# Mutating a nanobody against Staphylococcus aureus ribosomal protein S2

The surface that the nanobody covers on 30S ribosomal protein S2 from Staphylococcus aureus is mostly helical. It centers on a helix near the end of the target sequence, where small and nonpolar side chains mix with polar and charged ones, and it extends to a neighboring patch around a lysine and a threonine.

Target sequence: MAQSSGFQGLAGPRGAPDDLKKLTGVSGAIEKKFNDLGIFHYWQLAELNHDTAHQIGEEVGLPSRADGWVAQAKAMTAEAE

Starting nanobody: QVQLQESGGGLVQAGGSLRLSCAASGRTSSIYAMGWFRQAPGKEREFVAAIGLRRGGTNYADSVKGRFTISRDNAKNTVYLQMNSLKPEDTAVYYCAAILRLSSGTYGTYWGQGTQVTVSS

This is the structural model for those sequences.
């Protein structure tokens, strides 16, 4: 089993950052917390496994929303092109 | 407000198949995508599959790739999850999710009540 602390964010956005405030419950303050963790893009959220998504939810202070964010990010990625 | 109704769960032998359905009703015009999550006893809810409304793009969890297929009937606002080659590890309550794009430009998620899938060895 992989270690529970496997997430590695980006040092900065790759191109224009995505507007994470479009995700449920993400204010500017929560977006800053995502950005501090190296999360700038929907695809980064879309790739999270279950354990990592909940850890990130706890880190930003909204642990109950993590499943919703992953669902939203995966849907956005599926429709992107 | 959107209501989601799952169906198609049940008891099946390992190696068997089931097809889940999720019908959306209510204010369905803002639904952007639909998908499935599952929760096994004592585990946290995990992603299974999603499909987009515009392009029909799909995403699958690695654990189900090649075995599960998500599809959508846009006219009926219904998504289906065809589950083949079922394993005891697939035993869970399967929840339908609808992802809405709201008029503010933000997104919301609605969850169904869940349908039990039990795979016996």
């Amino acid at each position: 089993m992989a270690q529970s602390s496997g997430f590695q964010g980006l040092a900065g956005p790759r191109g224009a950052p995505d507007d994470l405030k479009k995700l449920t419950g993400v204010s500017g303050a929560i977006e800053k917390k995502f950005n501090d963790l190296g999360i700038f893009h929907y695809w980064q959220l879309a790739e999270l496994n279950h354990d990592t998504a909940h850890q990130i939810g706890e880190e930003v202070g909204l642990p109950s929303r993590a499943d919703g964010w992953v669902a939203q990010a995966k849907a956005m990625t599926a429709e992107a092109e | 407000q959107v209501q989601l109704q799952e169906s198609g769960g049940g008891l099946v032998q390992a190696g068997g198949s089931l097809r889940l359905s999720c019908a959306a009703s209510g204010r369905t015009s803002s639904i952007y995508a639909m998908g499935w999550f599952r929760q096994a006893p004592g585990k946290e809810r995990e992603f299974v599959a999603a499909i987009g409304l515009r392009r029909g793009g799909t995403n699958y969890a690695d654990s189900v790739k090649g075995r599960f297929t998500i599809s959508r009937d846009n006219a009926k606002n219904t998504v289906y999850l065809q589950m083949n080659s079922l394993k005891p590890e697939d035993t869970a309550v399967y929840y339908c999710a609808a992802i809405l794009r709201l008029s503010s430009g933000t997104y919301g998620t609605y969850w169904g009540q869940g349908t039990q899938v039990t795979v016996s060895s």

Residues are numbered sequentially along each chain, without an antibody numbering scheme. At the start, the nanobody's CDR1 lies against target Ala75, Met76 and Glu79, and CDR2 runs from Lys74 to Glu81. CDR3 spans the helix near Gln72 and reaches Lys22 and Thr24, while framework residues meet His50, Asp67, Ala71 and Lys74.

All structures and outcomes here are computed, with nothing measured at the bench. Each step mutates the parent, meaning the best design so far, and is compared with it.

## Step 1: A33V

A33V in CDR1 is predicted to be tolerated, ranking about level with the parent. Ala33 touches target Ala75, and the larger valine also reaches Met76 and Glu79. The pose shifts, bringing the nanobody's Phe47 and Ala50 against Ala75 and its Asn59 against Thr77.

In exchange, nanobody Glu44 leaves His50, Arg45 loses its salt bridge to Asp67, and Gly56 loses its backbone hydrogen bond to Glu79. Gains and losses appear to cancel, and the parent keeps Ala33.

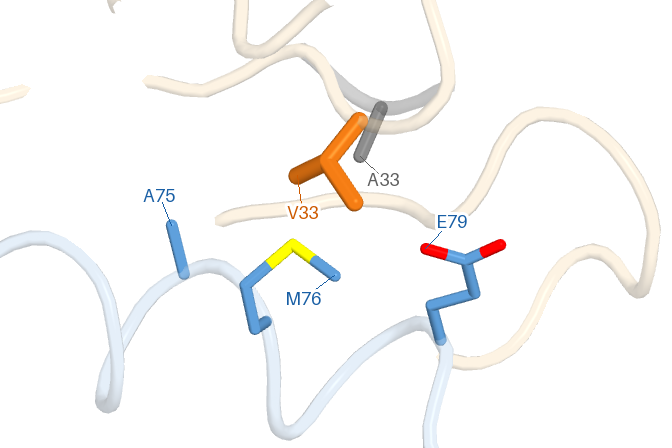
A33V beside target Ala75, Met76 and Glu79, with the old binder laid onto the new pose, the old side chain gray, the new one orange and target residues blue. Dashes in these pictures mark polar contacts in a single prediction; a bond that most other predictions lack is treated as absent in the text.

## Step 2: G105M

G105M in CDR3 comes out behind in the prediction. Gly105 only grazes target Lys22, and the methionine variant cannot be placed reliably on the target. The loop may need glycine's backbone freedom, though the contacts do not establish this. Gly105 stays.

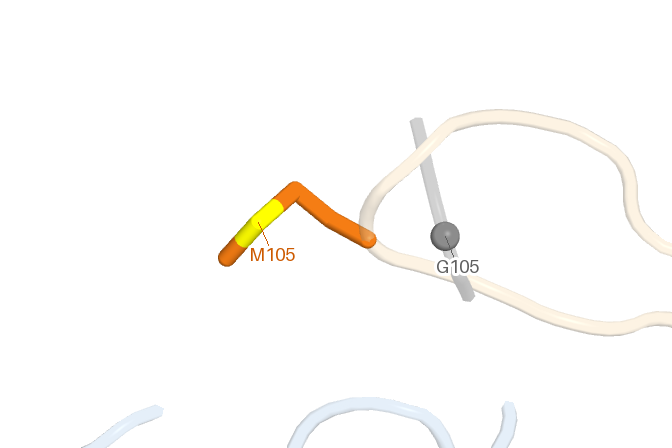
G105M, with no target residue near enough to be drawn.

## Step 3: G108D

With G108D, also in CDR3, computed binding goes up. Glycine and aspartate both sit at the fringe of target Thr24 and Gln72, so no new contact explains the gain. Aspartate might restrict the loop to a useful shape. This variant becomes the parent.

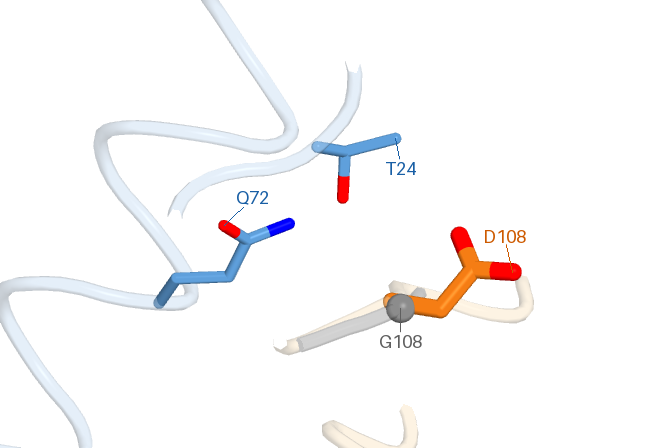
G108D near target Thr24 and Gln72.

## Step 4: G56D/I99D

G56D/I99D is predicted to impair binding severely. In the parent, Gly56 of CDR2 brushes target Glu79, and Ile99 of CDR3 rests on Ala71, Gln72 and Ala75. The variant's placement is uncertain.

One aspartate could repel Glu79, while the other could bury a charge against small nonpolar residues, where it would lose water without gaining a partner. Either might account for the drop, and neither is kept.

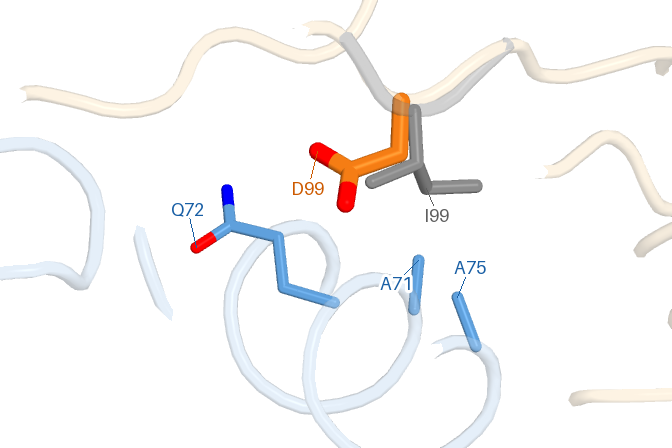
I99D with target Ala71, Gln72 and Ala75, the variant laid onto the earlier design's pose.

## Step 5: L53I/R55K/R101G

The triple mutation L53I/R55K/R101G ranks lower than the parent. In CDR2, Leu53 has only marginal contact with target Glu79. Arg55 bonds to Glu79 through its own backbone, lies against Glu79 and Glu81, and hydrogen-bonds to the Glu81 backbone. Arg101 in CDR3 has no consistent partner on the target.

Lysine keeps the charge of arginine but lacks its broad hydrogen-bonding group. With no dependable model of the complex, however, the loss cannot be traced to one mutation. The parent is unchanged.

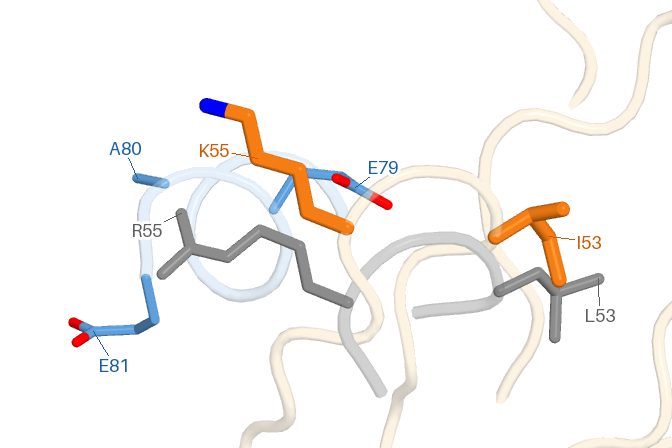
R55K and L53I near target Glu79, Ala80 and Glu81.

## Step 6: L53F

L53F in CDR2 is predicted to improve binding by a large margin. Like leucine, phenylalanine makes little contact with target Glu79. The new interaction appears elsewhere, where framework Glu44 gains a hydrogen bond to the backbone of target Asp51.

The ring may settle CDR2 and subtly adjust how the nanobody sits, but its own contacts do not explain so large a gain. Phe53 is carried forward.

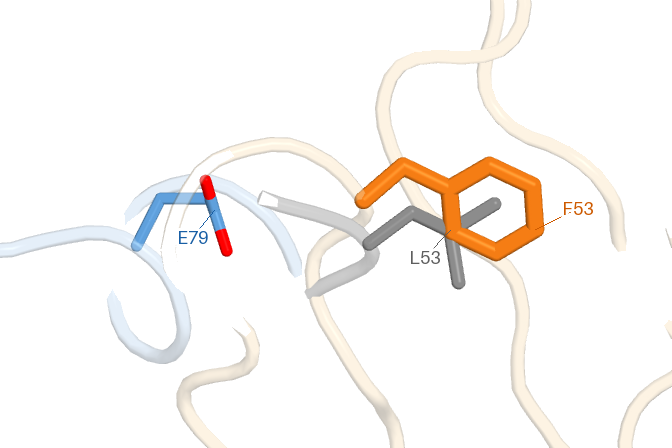
L53F beside target Glu79.

## Step 7: R55N

Computed binding goes down sharply with R55N. In this parent, Arg55 bonds to target Glu79 through its backbone and leans on Glu81. Asparagine retains the backbone bond and adds one to the Glu79 backbone, but no longer reaches Glu81.

It also removes a positive charge near these glutamates, although the contacts leave the size of the drop unexplained. An extra hydrogen bond evidently does not guarantee a better prediction. The parent keeps Arg55.

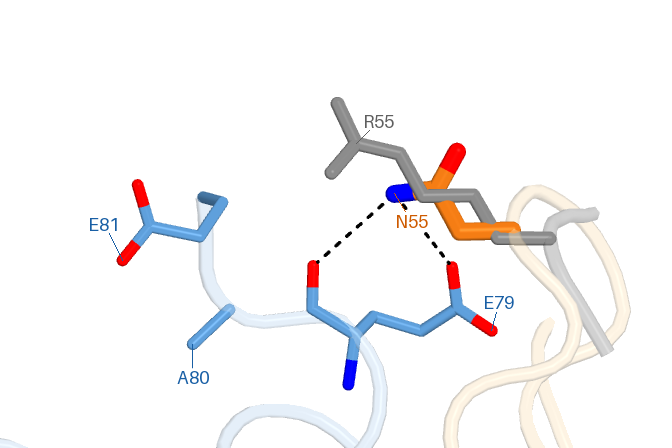
R55N with target Glu79, Ala80 and Glu81.

## Step 8: R54I/T106A

R54I/T106A comes out ahead in the prediction. In CDR2, Ile54 preserves the backbone hydrogen bond that Arg54 makes to target Glu79 and adds side-chain packing against that residue. In CDR3, Ala106 touches Lys22 just as threonine does. The nanobody's Arg55 loses its contact with Glu81, which suggests that this contact is dispensable.

Glutamate has a short hydrocarbon stem that isoleucine can cover. That is a plausible source of the gain, but the two mutations are not tested separately. Both enter the parent.

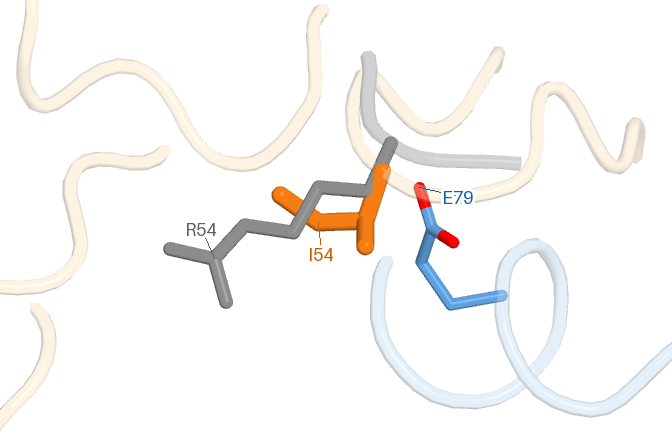
R54I against target Glu79.

## Step 9: T109G

T109G in CDR3 is predicted to be highly damaging. Thr109 sits against target Gly68 and hydrogen-bonds both to its backbone and to Gln72. With glycine, the model finds no convincing arrangement of the complex.

Glycine in the target leaves the helix backbone accessible, which suits a short side chain bearing a hydroxyl. Removing that side chain probably costs an anchor and loosens the loop. Thr109 is retained.

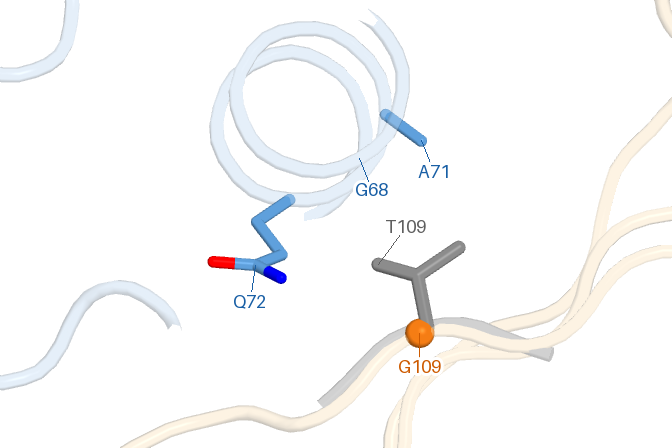
T109G with target Gly68, Ala71 and Gln72, the variant laid onto the earlier design's pose.

## Step 10: Y32I/I54R/D108G

Y32I/I54R/D108G ranks far lower than the parent. Beforehand, Tyr32 of CDR1 covers target Ala75, Met76 and Glu79, Ile54 lies against Glu79 and bonds to it through its backbone, and Asp108 skirts Thr24 and Gln72. The variant has no trustworthy pose.

It removes an aromatic ring and reverses two mutations from favorable steps, so several causes are possible. All three mutations are discarded.

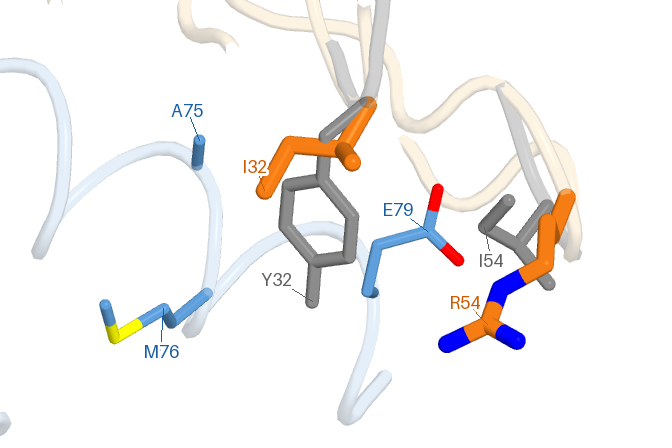
Y32I and I54R near target Ala75, Met76 and Glu79, the variant laid onto the earlier design's pose.

## Step 11: Y32F/R55T/N59I

Y32F/R55T/N59I is predicted to be advantageous. Phe32 covers the same target residues as tyrosine, Ala75, Met76 and Glu79, so the hydroxyl seems unnecessary. Thr55 keeps the bond from its own backbone to Glu79 and adds hydrogen bonds to that residue's backbone and side chain.

At position 59 in CDR2, asparagine bonds to the Lys74 backbone and touches Thr77 and Ala78. Isoleucine gives up the bond but spreads across Lys74, Thr77, Ala78 and Glu81. Better polar pairing and broader packing could both contribute, and a positive charge at position 55 appears not to be required. All three mutations are carried forward.

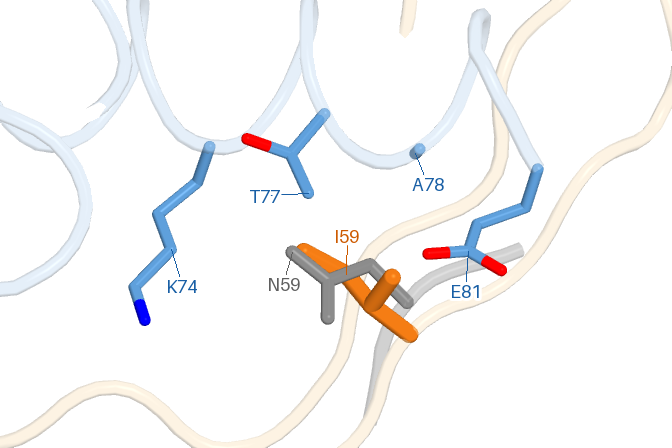
N59I with target Lys74, Thr77, Ala78 and Glu81.

## Step 12: T55N/Y107I

T55N/Y107I falls far behind in the prediction. Asn55 keeps the bonds involving either backbone but loses threonine's additional hydrogen bond to target Glu79. In CDR3, Ile107 retains the backbone bonds of Tyr107 to Lys22 and Thr24 and still touches Lys22, Gln72 and Met76. Elsewhere, nanobody Ile59 leaves Glu81, and Glu44 loses both its bond to Asp51 and its close approach to that like charge.

Asparagine at 55 also fares badly in step 7, which makes it a suspect, but isoleucine may fill the tyrosine's space less well too. The parent stands.

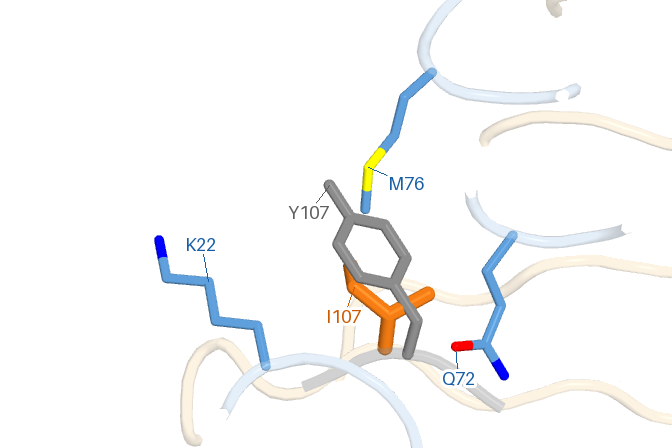
Y107I with target Lys22, Gln72 and Met76.

## Step 13: G52N

G52N in CDR2 is predicted to impair binding greatly. Gly52 lies at the edge of contact with target Ala78 and Glu79, and the asparagine variant has no well-defined placement. A side chain here may crowd the helix or distort the stretch of backbone that holds Glu79. Glycine remains.

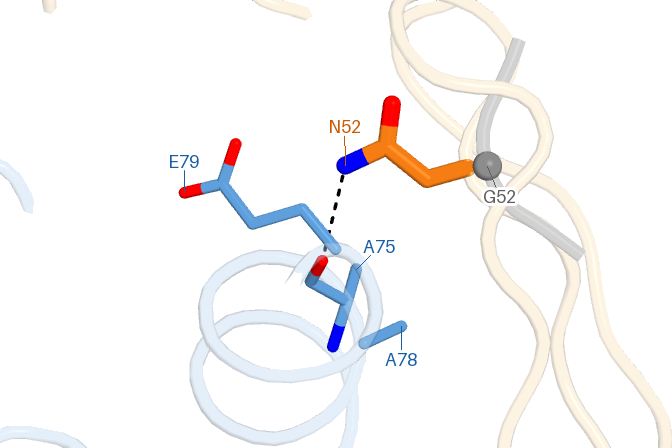
G52N near target Ala75, Ala78 and Glu79.

## Step 14: I59N/D108G/T109L

With I59N/D108G/T109L, computed binding goes down steeply. The parent's Ile59 spans target Lys74, Thr77, Ala78 and Glu81, Asp108 sits loosely by Thr24 and Gln72, and Thr109 bonds to Gly68 and Gln72. The variant's contacts cannot be read with confidence.

Leucine cannot supply threonine's side-chain hydrogen bonds, consistent with step 9, but the two reversions could also matter. None is adopted.

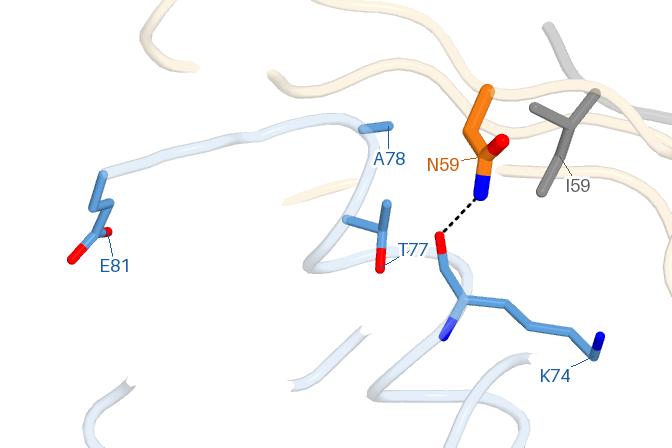
I59N with target Lys74, Thr77, Ala78 and Glu81.

## Step 15: F32I

F32I alone ranks far lower. Phe32 lies across target Ala75, Met76 and Glu79, whereas isoleucine loses Ala75 and only skims the other two. Framework Glu44 also loses its bond to the Asp51 backbone.

Both side chains are hydrophobic, so reach and shape probably make the difference. The flat ring of tyrosine or phenylalanine covers this patch in a way that a shorter, branched chain does not. Phe32 stays.

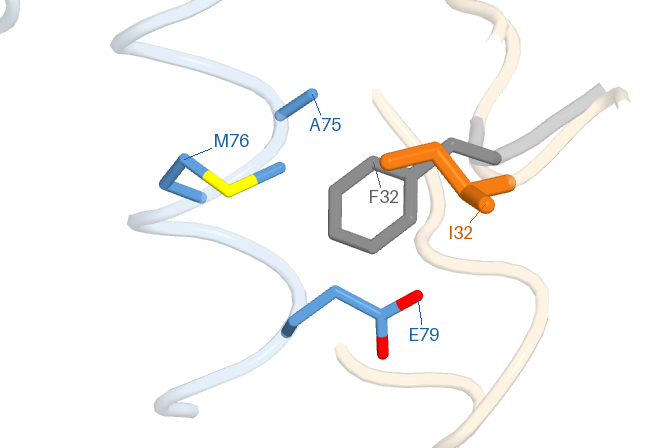
F32I beside target Ala75, Met76 and Glu79.

## Step 16: F32I/G57S/D108S

F32I/G57S/D108S is predicted to be very damaging. It removes the ring from target Ala75, Met76 and Glu79, adds a CDR2 side chain where Gly57 grazes Ala78, and replaces Asp108 near Thr24 and Gln72. No reliable pose emerges.

Since F32I causes a large drop by itself, this step says little about either serine. The parent is kept.

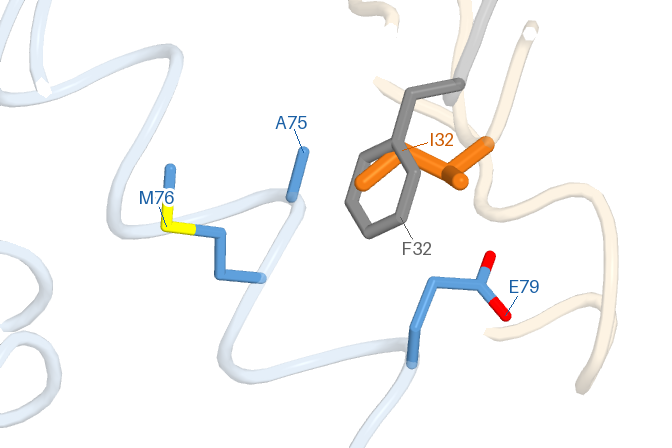
F32I near target Ala75, Met76 and Glu79.

## Step 17: G57R/I99T

G57R/I99T comes out far behind in the prediction. Where Gly57 only brushes target Ala78, arginine reaches Glu81 and hydrogen-bonds to the backbones of Ala80 and Glu81. Thr99 keeps isoleucine's contacts with Gln72 and Ala75 but loses Ala71.

Nanobody Thr55 gains packing against Glu79 while losing its bond to that residue's backbone. Ile59 leaves Glu81, and Glu44 no longer bonds to Asp51. New bonds at the chain's possibly mobile end may be poor compensation for weaker central packing, though neither mutation is isolated. Both are dropped.

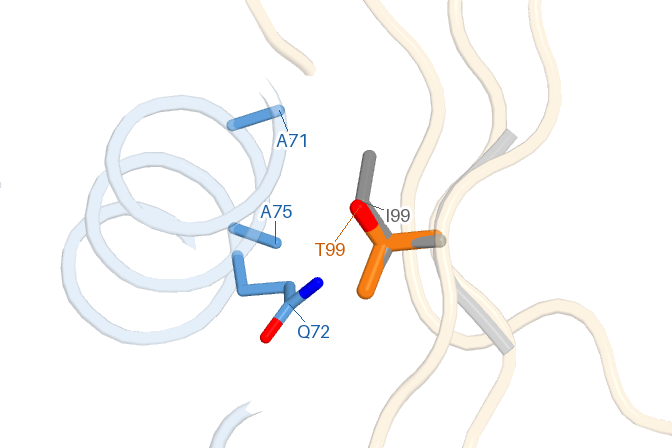
I99T with target Ala71, Gln72 and Ala75.

## The best design

The variant from step 11 is the best overall. It carries Y32F/L53F/R54I/R55T/N59I/T106A/G108D, ranks far higher than the start, and has a confidently predicted interface.

Final nanobody: QVQLQESGGGLVQAGGSLRLSCAASGRTSSIFAMGWFRQAPGKEREFVAAIGFITGGTIYADSVKGRFTISRDNAKNTVYLQMNSLKPEDTAVYYCAAILRLSSGAYDTYWGQGTQVTVSS

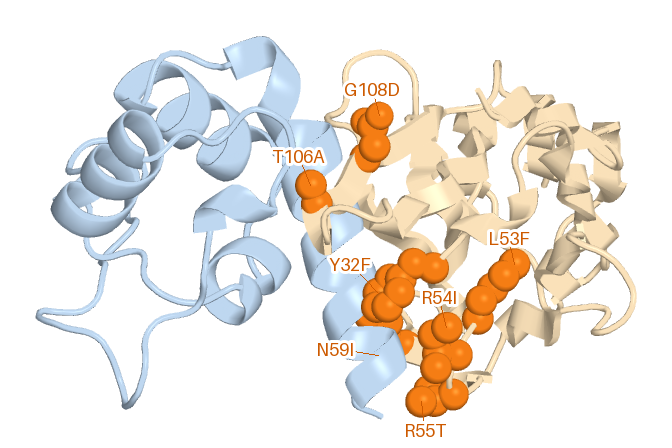
The final complex, with the target pale blue, the binder pale orange and the side chains that differ from the start shown as orange spheres.

## What this target wants from a binder

The predictions favor nonpolar cover along the target helix. An aromatic ring at nanobody position 32 suits Ala75, Met76 and Glu79. Isoleucine at 99 fits Ala71, Gln72 and Ala75, and isoleucine at 59 spans Lys74 to Glu81, although both are changed only alongside other mutations. Framework Phe37, Phe47 and Trp111 extend this cover but are untested.

The favored polar contacts are short-reaching. Thr109 bonds to target Gly68 and Gln72, the Tyr107 backbone holds Lys22 and Thr24, and the backbone of nanobody residues 53 to 55 holds Glu79, aided by the side chains of Ile54 and Thr55. Despite the nearby glutamates, the best design has no arginine at 54 or 55. Phe53 and Asp108 each improve predicted binding with little direct contact, perhaps by shaping their loops.

The predictions disfavor isoleucine at 32, asparagine at 55, loss of the Thr109 side chain, and replacing Gly52 with asparagine or Gly105 with methionine. With less certainty, they also argue against polar or charged residues at 99 and against gaining contacts at the target's tip at the expense of the central helix.